# Designing a minibinder for a MarR family regulator

How does a small helical protein fit a surface that mixes charged groups with oily ones? The site on this target, a DNA-binding transcriptional regulator of the MarR family, set arginines, lysines and a glutamate among methionines, valines and a proline. Burying nonpolar surface generally favors binding, but stripping water from a nearby charge is costly unless a partner takes its place.

The target sequence: MLDLSQGEDAAAVSALRSSVMRLSRRIKHQRVDESLSPTEMSVLGTLARCGSATPGELARKEHVQPPSMTRIVALLEAKGLVRLEPHPEDRRQKVVSPTERAETMLAESRRKRNVWLAQLAAELDEDEWEKLRAAAPVLEKLAHL

The starting design, a 72-residue minibinder: MTRKELLDELFEEVGRELDARDGLYSYRGLHRFAREFLRERDLDDPDDQELYDYVYFSARYLLGDFIDDDDQ

Predicted starting complex, target first:
Amino acid sequence: MLDLSQGEDAAAVSALRSSVMRLSRRIKHQRVDESLSPTEMSVLGTLARCGSATPGELARKEHVQPPSMTRIVALLEAKGLVRLEPHPEDRRQKVVSPTERAETMLAESRRKRNVWLAQLAAELDEDEWEKLRAAAPVLEKLAHL
Amino acid sequence: MTRKELLDELFEEVGRELDARDGLYSYRGLHRFAREFLRERDLDDPDDQELYDYVYFSARYLLGDFIDDDDQ
């Protein structure tokens, strides 16, 4: 049973937290697909989760100023990654939603990061890989508690 | 400086700030970090909003509080 008053258990919890965070940043830092900027990935990811939003709503969700989001949305539209439709209650506003191409690009980016992670994991010996693989469902359980 | 070089430096700086437990965990802290990061490199041009957004979103992405890629 986990007991934080035990030095070994406290050290393991600290190491787990630090290692998970550092590995996450390393995976994210690996830009295997440079077709999308971090800006584009963030906004498209938000749209994928909420389905659609106005530029004002996006600015609030991304915590940036409205002019910045207006510019970002225009760039995404020019790349065919979002579509804009008139807002049903205020035609001066647009509703932004992701295109199928955007969803495909996000999935491809995810796939390329998985390939990179697999290549990194190939440096592990068999015992190390088995321990890591066995830990994955435990990490998933923790992430959903 | 190239986007890649900037991202590499940002990766190192974000790592250091997390170890120091600075205010990077708030959006106000993130914006302050982005401005300081650019100012320290003489890249804080107020007319270059695209560069500012790149640094802000890159730092935010590296911090992991925007794990939208992993939820798909």
């Amino acid at each position: 049973m986990l007991d934080l008053s035990q030095g070994e258990d406290a050290a393991a919890v600290s190491a787990l937290r630090s290692s998970v965070m550092r590995l996450s940043r390393r995976i994210k830092h690996q830009r295997v697909d440079e077709s999308l900027s971090p800006t584009e990935m963030s906004v498209l990811g938000t749209l994928a989760r909420c389905g659609s939003a106005t530029p004002g709503e996006l600015a609030r969700k991304e915590h940036v100023q409205p002019p910045s989001m207006t510019r970002i949305v225009a760039l995404l539209e020019a790349k065919g990654l979002v579509r804009l439709e008139p807002h049903p209650e205020d035609r001066r506003q647009k509703v932004v939603s992701p295109t199928e191409r955007a969803e495909t690009m996000l999935a491809e980016s995810r796939r390329k990061r998985n390939v990179w992670l697999a290549q990194l994991a190939a440096e592990l010996d068999e015992d190390e890989w088995e321990k890591l693989r066995a830990a994955a469902p435990v990490l998933e359980k923790l992430a959903h508690l | 400086m190239t986007r890649k070089e900037l991202l590499d430096e940002l990766f190192e700086e974000v790592g250091r700030e997390l170890d120091a437990r600075d205010g990077l965990y708030s959006y106000r802290g993130l914006h302050r970090f982005a401005r300081e990061f650019l100012r320290e490199r003489d890249l804080d041009d107020p007319d270059d909003q695209e560069l500012y957004d790149y640094v802000y979103f890159s730092a935010r992405y590296l911090l992991g509080d925007f794990i939208d890629d992993d939820d798909q």

All structures and binding effects here were computed rather than measured, and they may be mistaken. At each step, a script made replacements in the current lead, the best design up to that point.

1. Once Asp8Tyr, Tyr56Asp and Arg60Lys were introduced, predicted binding became far weaker. In the starting binder, Asp8 hydrogen-bonded to target His29, Tyr56 lay against target Val64, and Arg60 formed a salt bridge with target Glu62, whose backbone accepted hydrogen bonds from both Tyr56 and Arg60. The variant could not be placed reliably on the target and was dropped. An aspartate near Glu62 may have been repelled, though no replacement was tested alone.

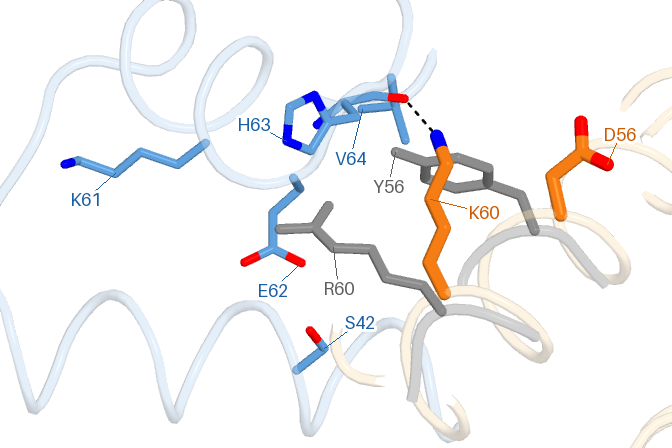
Arg60Lys and Tyr56Asp beside target Glu62, His63 and Val64, with old side chains in gray, new ones in orange and target residues in blue. Each close-up shows one of several predicted models, with close polar atoms joined by dashes; the discussion ignores those that don't recur across predictions.

2. With Glu50Trp, Asp68Asn and Asp69Met in place, modelled binding was about the same as for the current lead. Binder Glu50 had only grazed target Arg71, whereas the tryptophan rested on target Ile72 and Leu75. Neither loop position made a lasting contact before or after. The added nonpolar contact brought no evident benefit, and the starting design stayed.

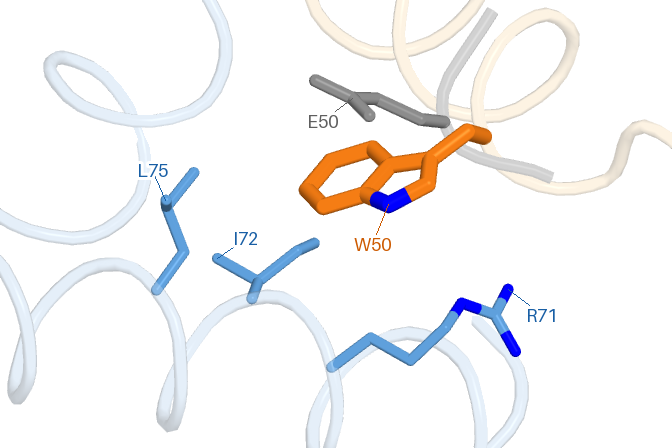
Glu50Trp with target Arg71, Ile72 and Leu75.

3. According to the prediction, the variant with Phe57Asp and Asp68Leu bound far worse than the current lead. Phe57, on the binder's third helix, had nestled among target Thr39, Ser42, Glu62, Val64 and Ile72, while loop residue Asp68 had no stable partner. No dependable bound structure emerged, probably because a carboxylate suited that pocket poorly. Both replacements were discarded.

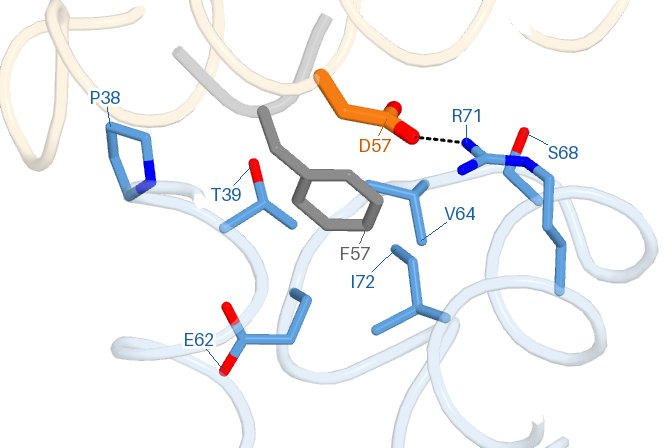
Phe57Asp among target Thr39, Glu62, Val64 and Ile72.

4. Asp8Ser, Tyr56Lys and Gly64Tyr were together a large loss for predicted binding. They removed the aspartate that bonded to target His29 and the ring that covered target Val64, and added bulk to a loop skimming target Lys28. The variant's position was too uncertain to reveal new contacts, and it was set aside. Both charges had now fared badly at binder position 56, hinting that the missing ring mattered.

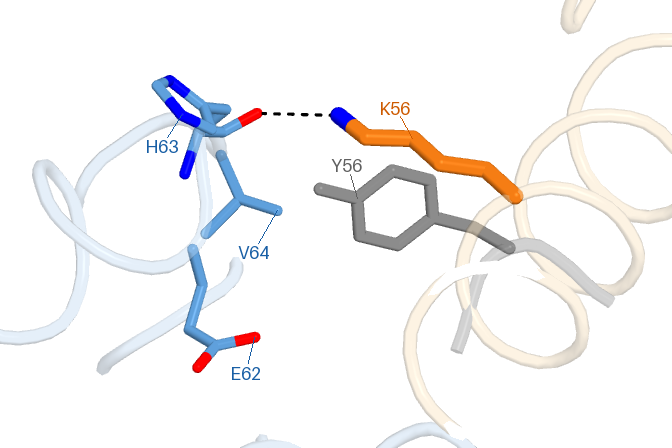
Tyr56Lys beside target Glu62, His63 and Val64.

5. Once Gly23Glu and Tyr54Phe were introduced, the design became a far tighter binder in the model, and the current lead. Glu23, in a loop, merely brushed target Met21, and Phe54 sat on target Pro38 as the tyrosine had. Elsewhere, binder Phe11 left target Arg25 for Arg31 and Pro38, and its backbone bonded to target His29. Losing the hydroxyl may have let the rings gather around the proline, or the added negative charge may have suited this arginine-rich surface.

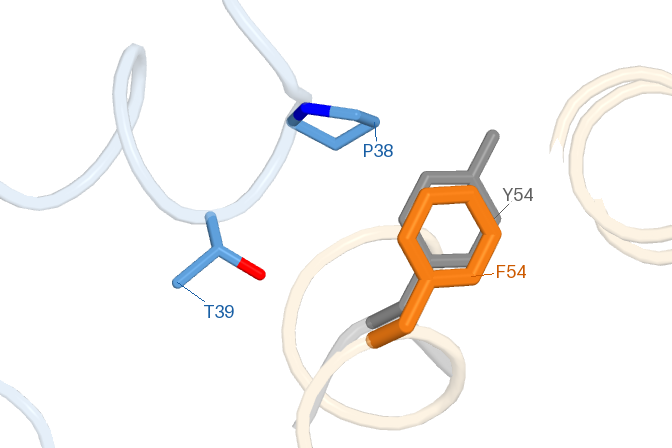
Tyr54Phe next to target Pro38 and Thr39.

6. With Tyr56Gln and Phe57Ile in place, computed binding was far weaker than for the current lead. Gln56 kept a hydrogen bond to the backbone of target His63, but lost the one to Glu62 and the contact with Val64. Ile57 reached target Thr39 and Val64, but no longer Ser42, Val43, Glu62 or Ile72. The smaller, branched side chain apparently underfilled the pocket. Neither replacement was kept.

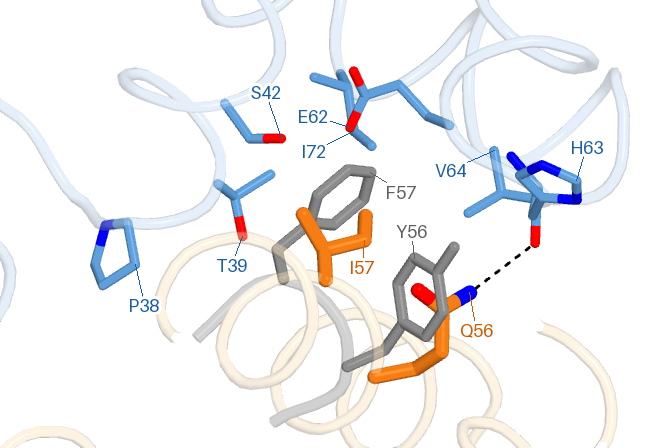
Phe57Ile and Tyr56Gln with target Thr39, Ser42, Glu62, His63, Val64 and Ile72.

7. The prediction had the variant with Gly15Gln and Tyr27Thr binding worse than the current lead, which stayed. Gln15, on the first helix, leaned on target Arg25 and His29, where glycine had hardly made contact. Thr27, on the second, still met target His63. Binder Glu12 gained a hydrogen bond to His29 as Phe11 lost its own, so a shifted first helix or the missing ring at position 27 could have been responsible.

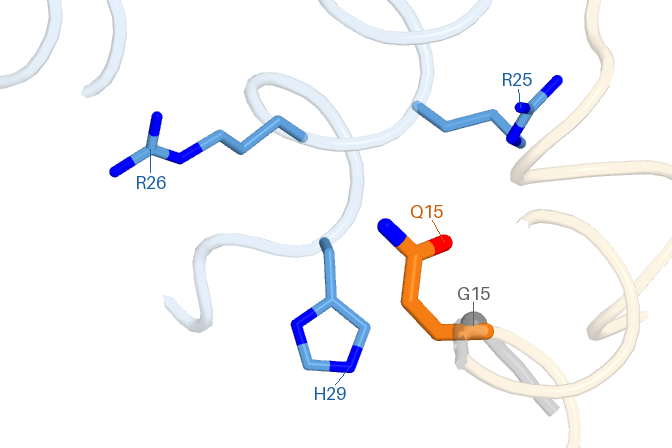
Gly15Gln near target Arg25, Arg26 and His29.

8. Tyr56Val with Leu62Phe was a large loss for modelled binding. Tyr56 had bonded to the target backbone at Glu62 and His63, which a valine side chain cannot do. Binder Leu62 had fitted against target Lys28 and His29, where phenylalanine may have been too bulky. Without a trustworthy bound structure, neither explanation could be checked, and the pair was dropped.

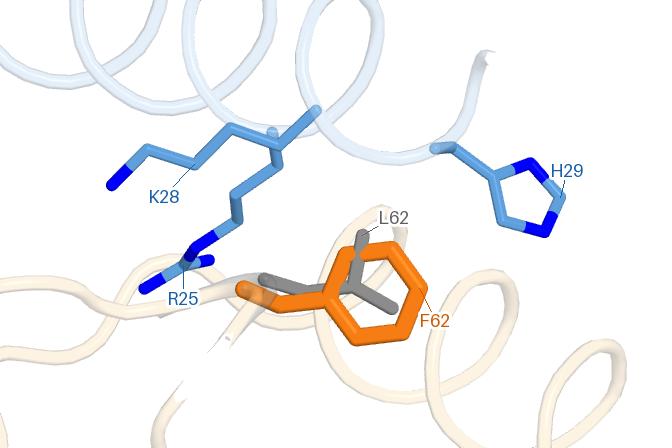
Leu62Phe beside target Arg25, Lys28 and His29.

9. Once Phe11Lys, Glu23Ile and Asp69Tyr were introduced, the binder was expected to hold far more weakly. Lys11 still touched target Pro38, but gave up Phe11's contacts with target His29 and brought a positive charge near target Arg31, a likely source of repulsion. Ile23 found no regular partner, and Tyr69 settled on target His63. The current lead was unchanged.

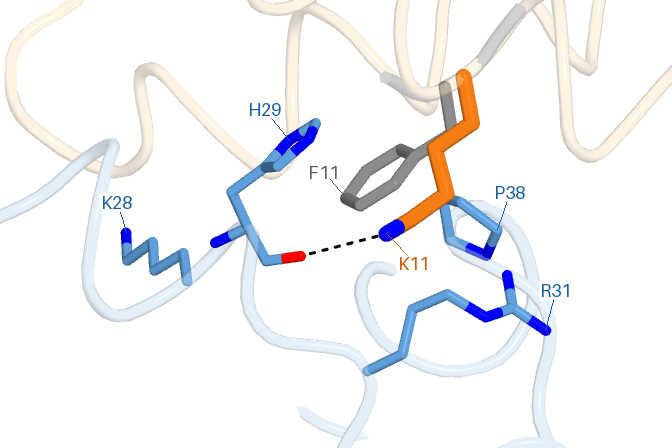
Phe11Lys with target His29, Arg31 and Pro38.

10. With Tyr27Arg, Glu50Gln and Tyr61Arg in place, predicted binding fell far below that of the current lead. Arg27 and Gln50 preserved contacts with target His63 and Arg71, respectively. Binder Tyr61 had lain against target Lys28 and Met41 and hydrogen-bonded to Lys28 and Arg113. Arg61 retained only Met41 and faced Arg113 with a like charge, plausibly the main cost. All three were discarded.

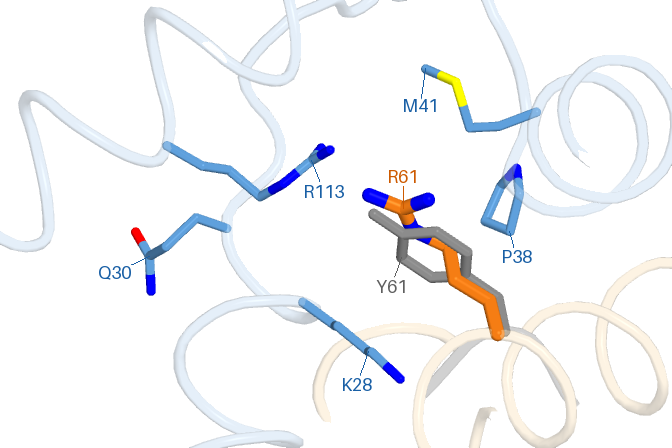
Tyr61Arg among target Lys28, Met41 and Arg113.

11. According to the prediction, the variant with Phe11Ile, Gly15Ser and Tyr27Thr bound worse than the current lead. Ile11 held on to target Arg31 and Pro38 but lost His29, which binder Ser15 and Glu12 now engaged. Thr27 again touched target His63. The new contacts seemingly could not make up for two lost aromatic rings, and the variant was left behind.

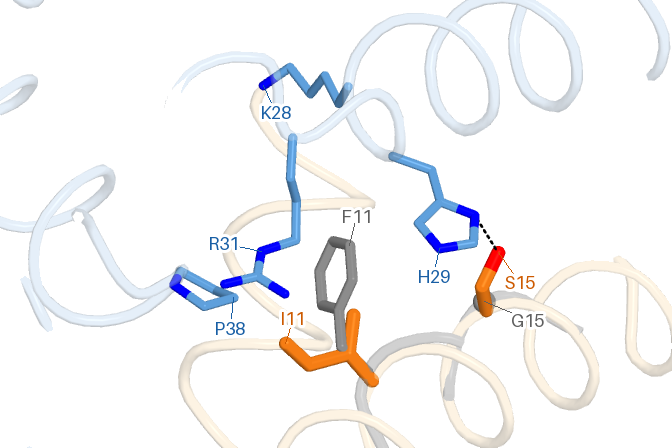
Phe11Ile and Gly15Ser near target His29, Arg31 and Pro38.

12. Glu12Lys, Leu63Ile and Gly64Ala amounted to a large loss for computed binding and were not kept. The original residues had only grazed target His29, Arg25 and Lys28, respectively, and their successors added nothing, so direct contacts explained little. However, binder Phe11 slipped from target Arg31 and Pro38 toward Arg25 and Arg26. The charge reversal or altered backbone preferences may have displaced the first helix.

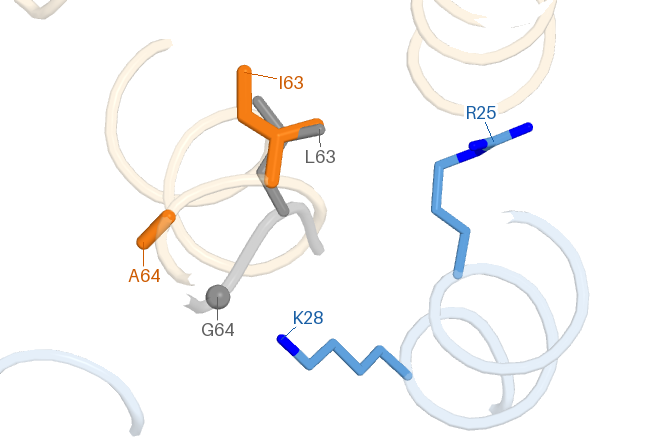
Leu63Ile and Gly64Ala beside target Arg25 and Lys28.

13. Once Phe11Tyr and Leu63Asp were introduced, the design became a weaker binder in the model. Tyr11 preserved the ring's packing against target His29, Arg31 and Pro38, though the hydrogen bond now involved His29's backbone instead of the binder's. Asp63 turned a glancing contact with target Arg25 into a salt bridge. The contacts offered no clear reason for the loss, although dehydrating the new polar groups may have been costly. The current lead stood.

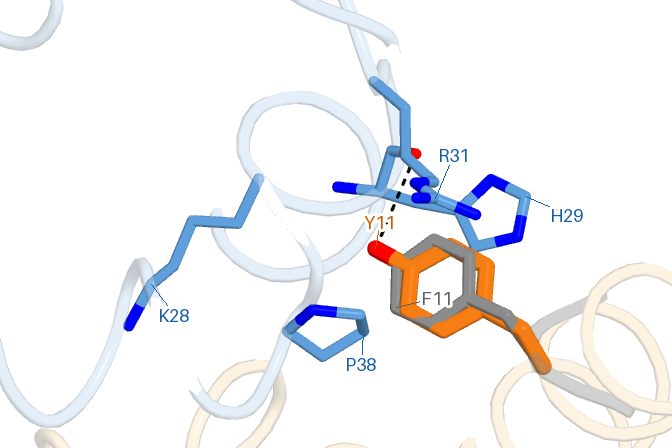
Phe11Tyr with target Lys28, His29, Arg31 and Pro38.

14. With Phe11Tyr, Asp19Arg and Glu50Asp in place, expected binding was weaker than for the current lead. Tyr11 added hydrogen bonds to the target backbone at Lys28 and His29, and Asp50 paired with target Arg71. Arg19 bonded to target His29 but forfeited Asp19's salt bridge with target Arg25. Reversing a charge beside that basic patch may have outweighed the additions, and none was carried forward.

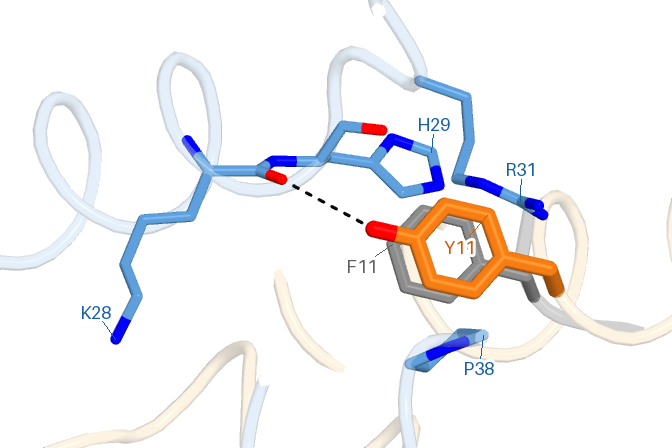
Phe11Tyr beside target Lys28, His29, Arg31 and Pro38.

15. The variant with Arg21Asn, Leu24Arg and Tyr27Glu was predicted to bind far worse than the current lead. Binder Arg21 had made no persistent contact, but Leu24 had rested on target Met21 and Tyr27 on target His63. The variant had no convincing bound arrangement and was dropped. Arg24 may have been repelled by nearby target arginines, and glutamate may have been a poor substitute for the ring.

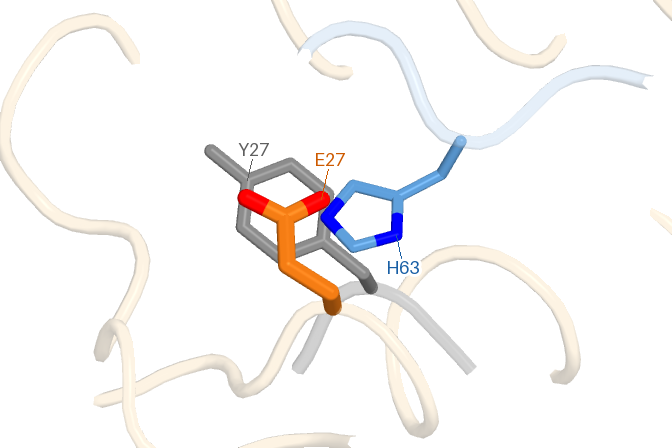
Tyr27Glu next to target His63.

16. Leu24Glu, Tyr27Phe and Leu63Met were jointly a gain for predicted binding, and the variant became the current lead. Glu24 exchanged leucine's contact with target Met21 for a salt bridge with target Arg17. Phe27 kept a ring on target His63, and Met63 lay against target Arg25, which leucine had scarcely reached. Charge pairing and closer packing could both have helped, but their shares could not be separated.

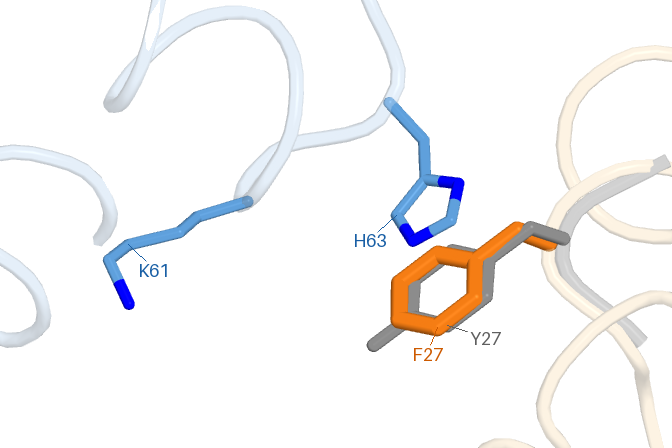
Tyr27Phe with target Lys61 and His63.

17. Once Phe54Tyr and Phe66Asn were introduced, modelled binding became neither appreciably tighter nor weaker, and the current lead stayed. Tyr54 still covered target Pro38, while Asn66, in a loop, kept target Met21 but lost Ser24. Restoring the hydroxyl thus seemed tolerable, a reason not to credit the gain in step 5 to Tyr54Phe alone.

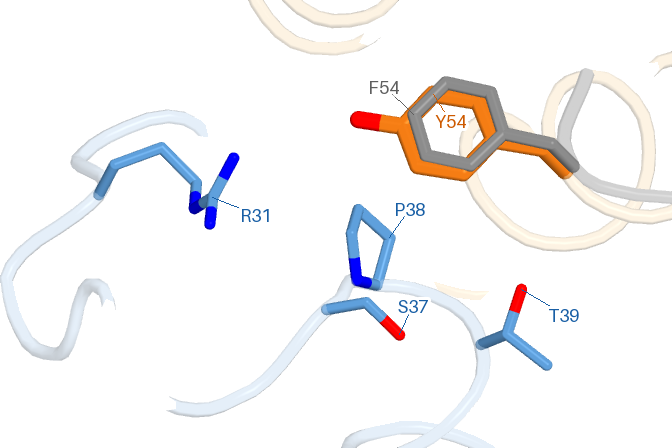
Phe54Tyr near target Arg31, Ser37, Pro38 and Thr39.

The best design overall came from step 16. It carried Gly23Glu, Leu24Glu, Tyr27Phe, Tyr54Phe and Leu63Met, had a confidently modelled interface, and was predicted to bind far better than the start.

Its sequence: MTRKELLDELFEEVGRELDARDEEYSFRGLHRFAREFLRERDLDDPDDQELYDFVYFSARYLMGDFIDDDDQ

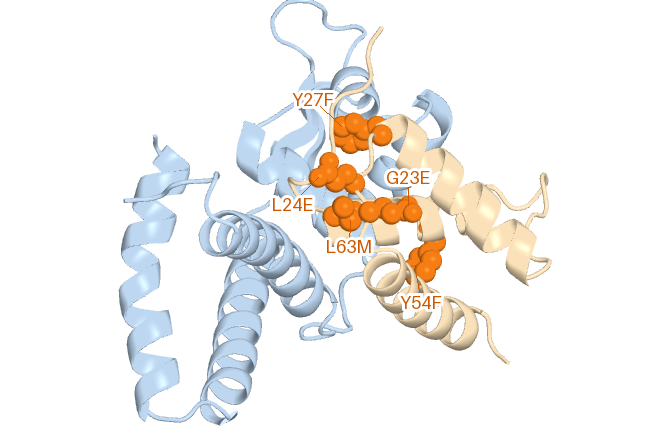
The final complex, with the target in pale blue, the binder in pale orange and side chains that differ from the start as orange spheres.

The predictions favored an aromatic core on the binder's third helix: Phe57 in the pocket around target Val64 and Ile72, Tyr56 bonded to the backbone of target Glu62, and Tyr61 reaching target Lys28, Met41 and Arg113. Every variant that replaced one of these rings fared far worse, although each carried other replacements too. Around the core, the preferred designs had Phe11 against target His29, Arg31 and Pro38, and phenylalanine or tyrosine at binder positions 27 and 54, facing target His63 and Pro38.

At the rim, the predictions favored acidic binder residues opposite the target's arginines: Asp8 with Arg31, Asp19 with Arg25, Asp22 with Arg22 and Arg25, and Glu24 with Arg17. Binder Arg60 paired with target Glu62, and binder Met63 gave target Arg25 a nonpolar neighbor. The models argued against shrinking or charging the core rings, and against adding positive charge at binder positions 11, 12, 19 or 24. Extra hydrogen bonds and salt bridges were no guarantee of stronger predicted binding.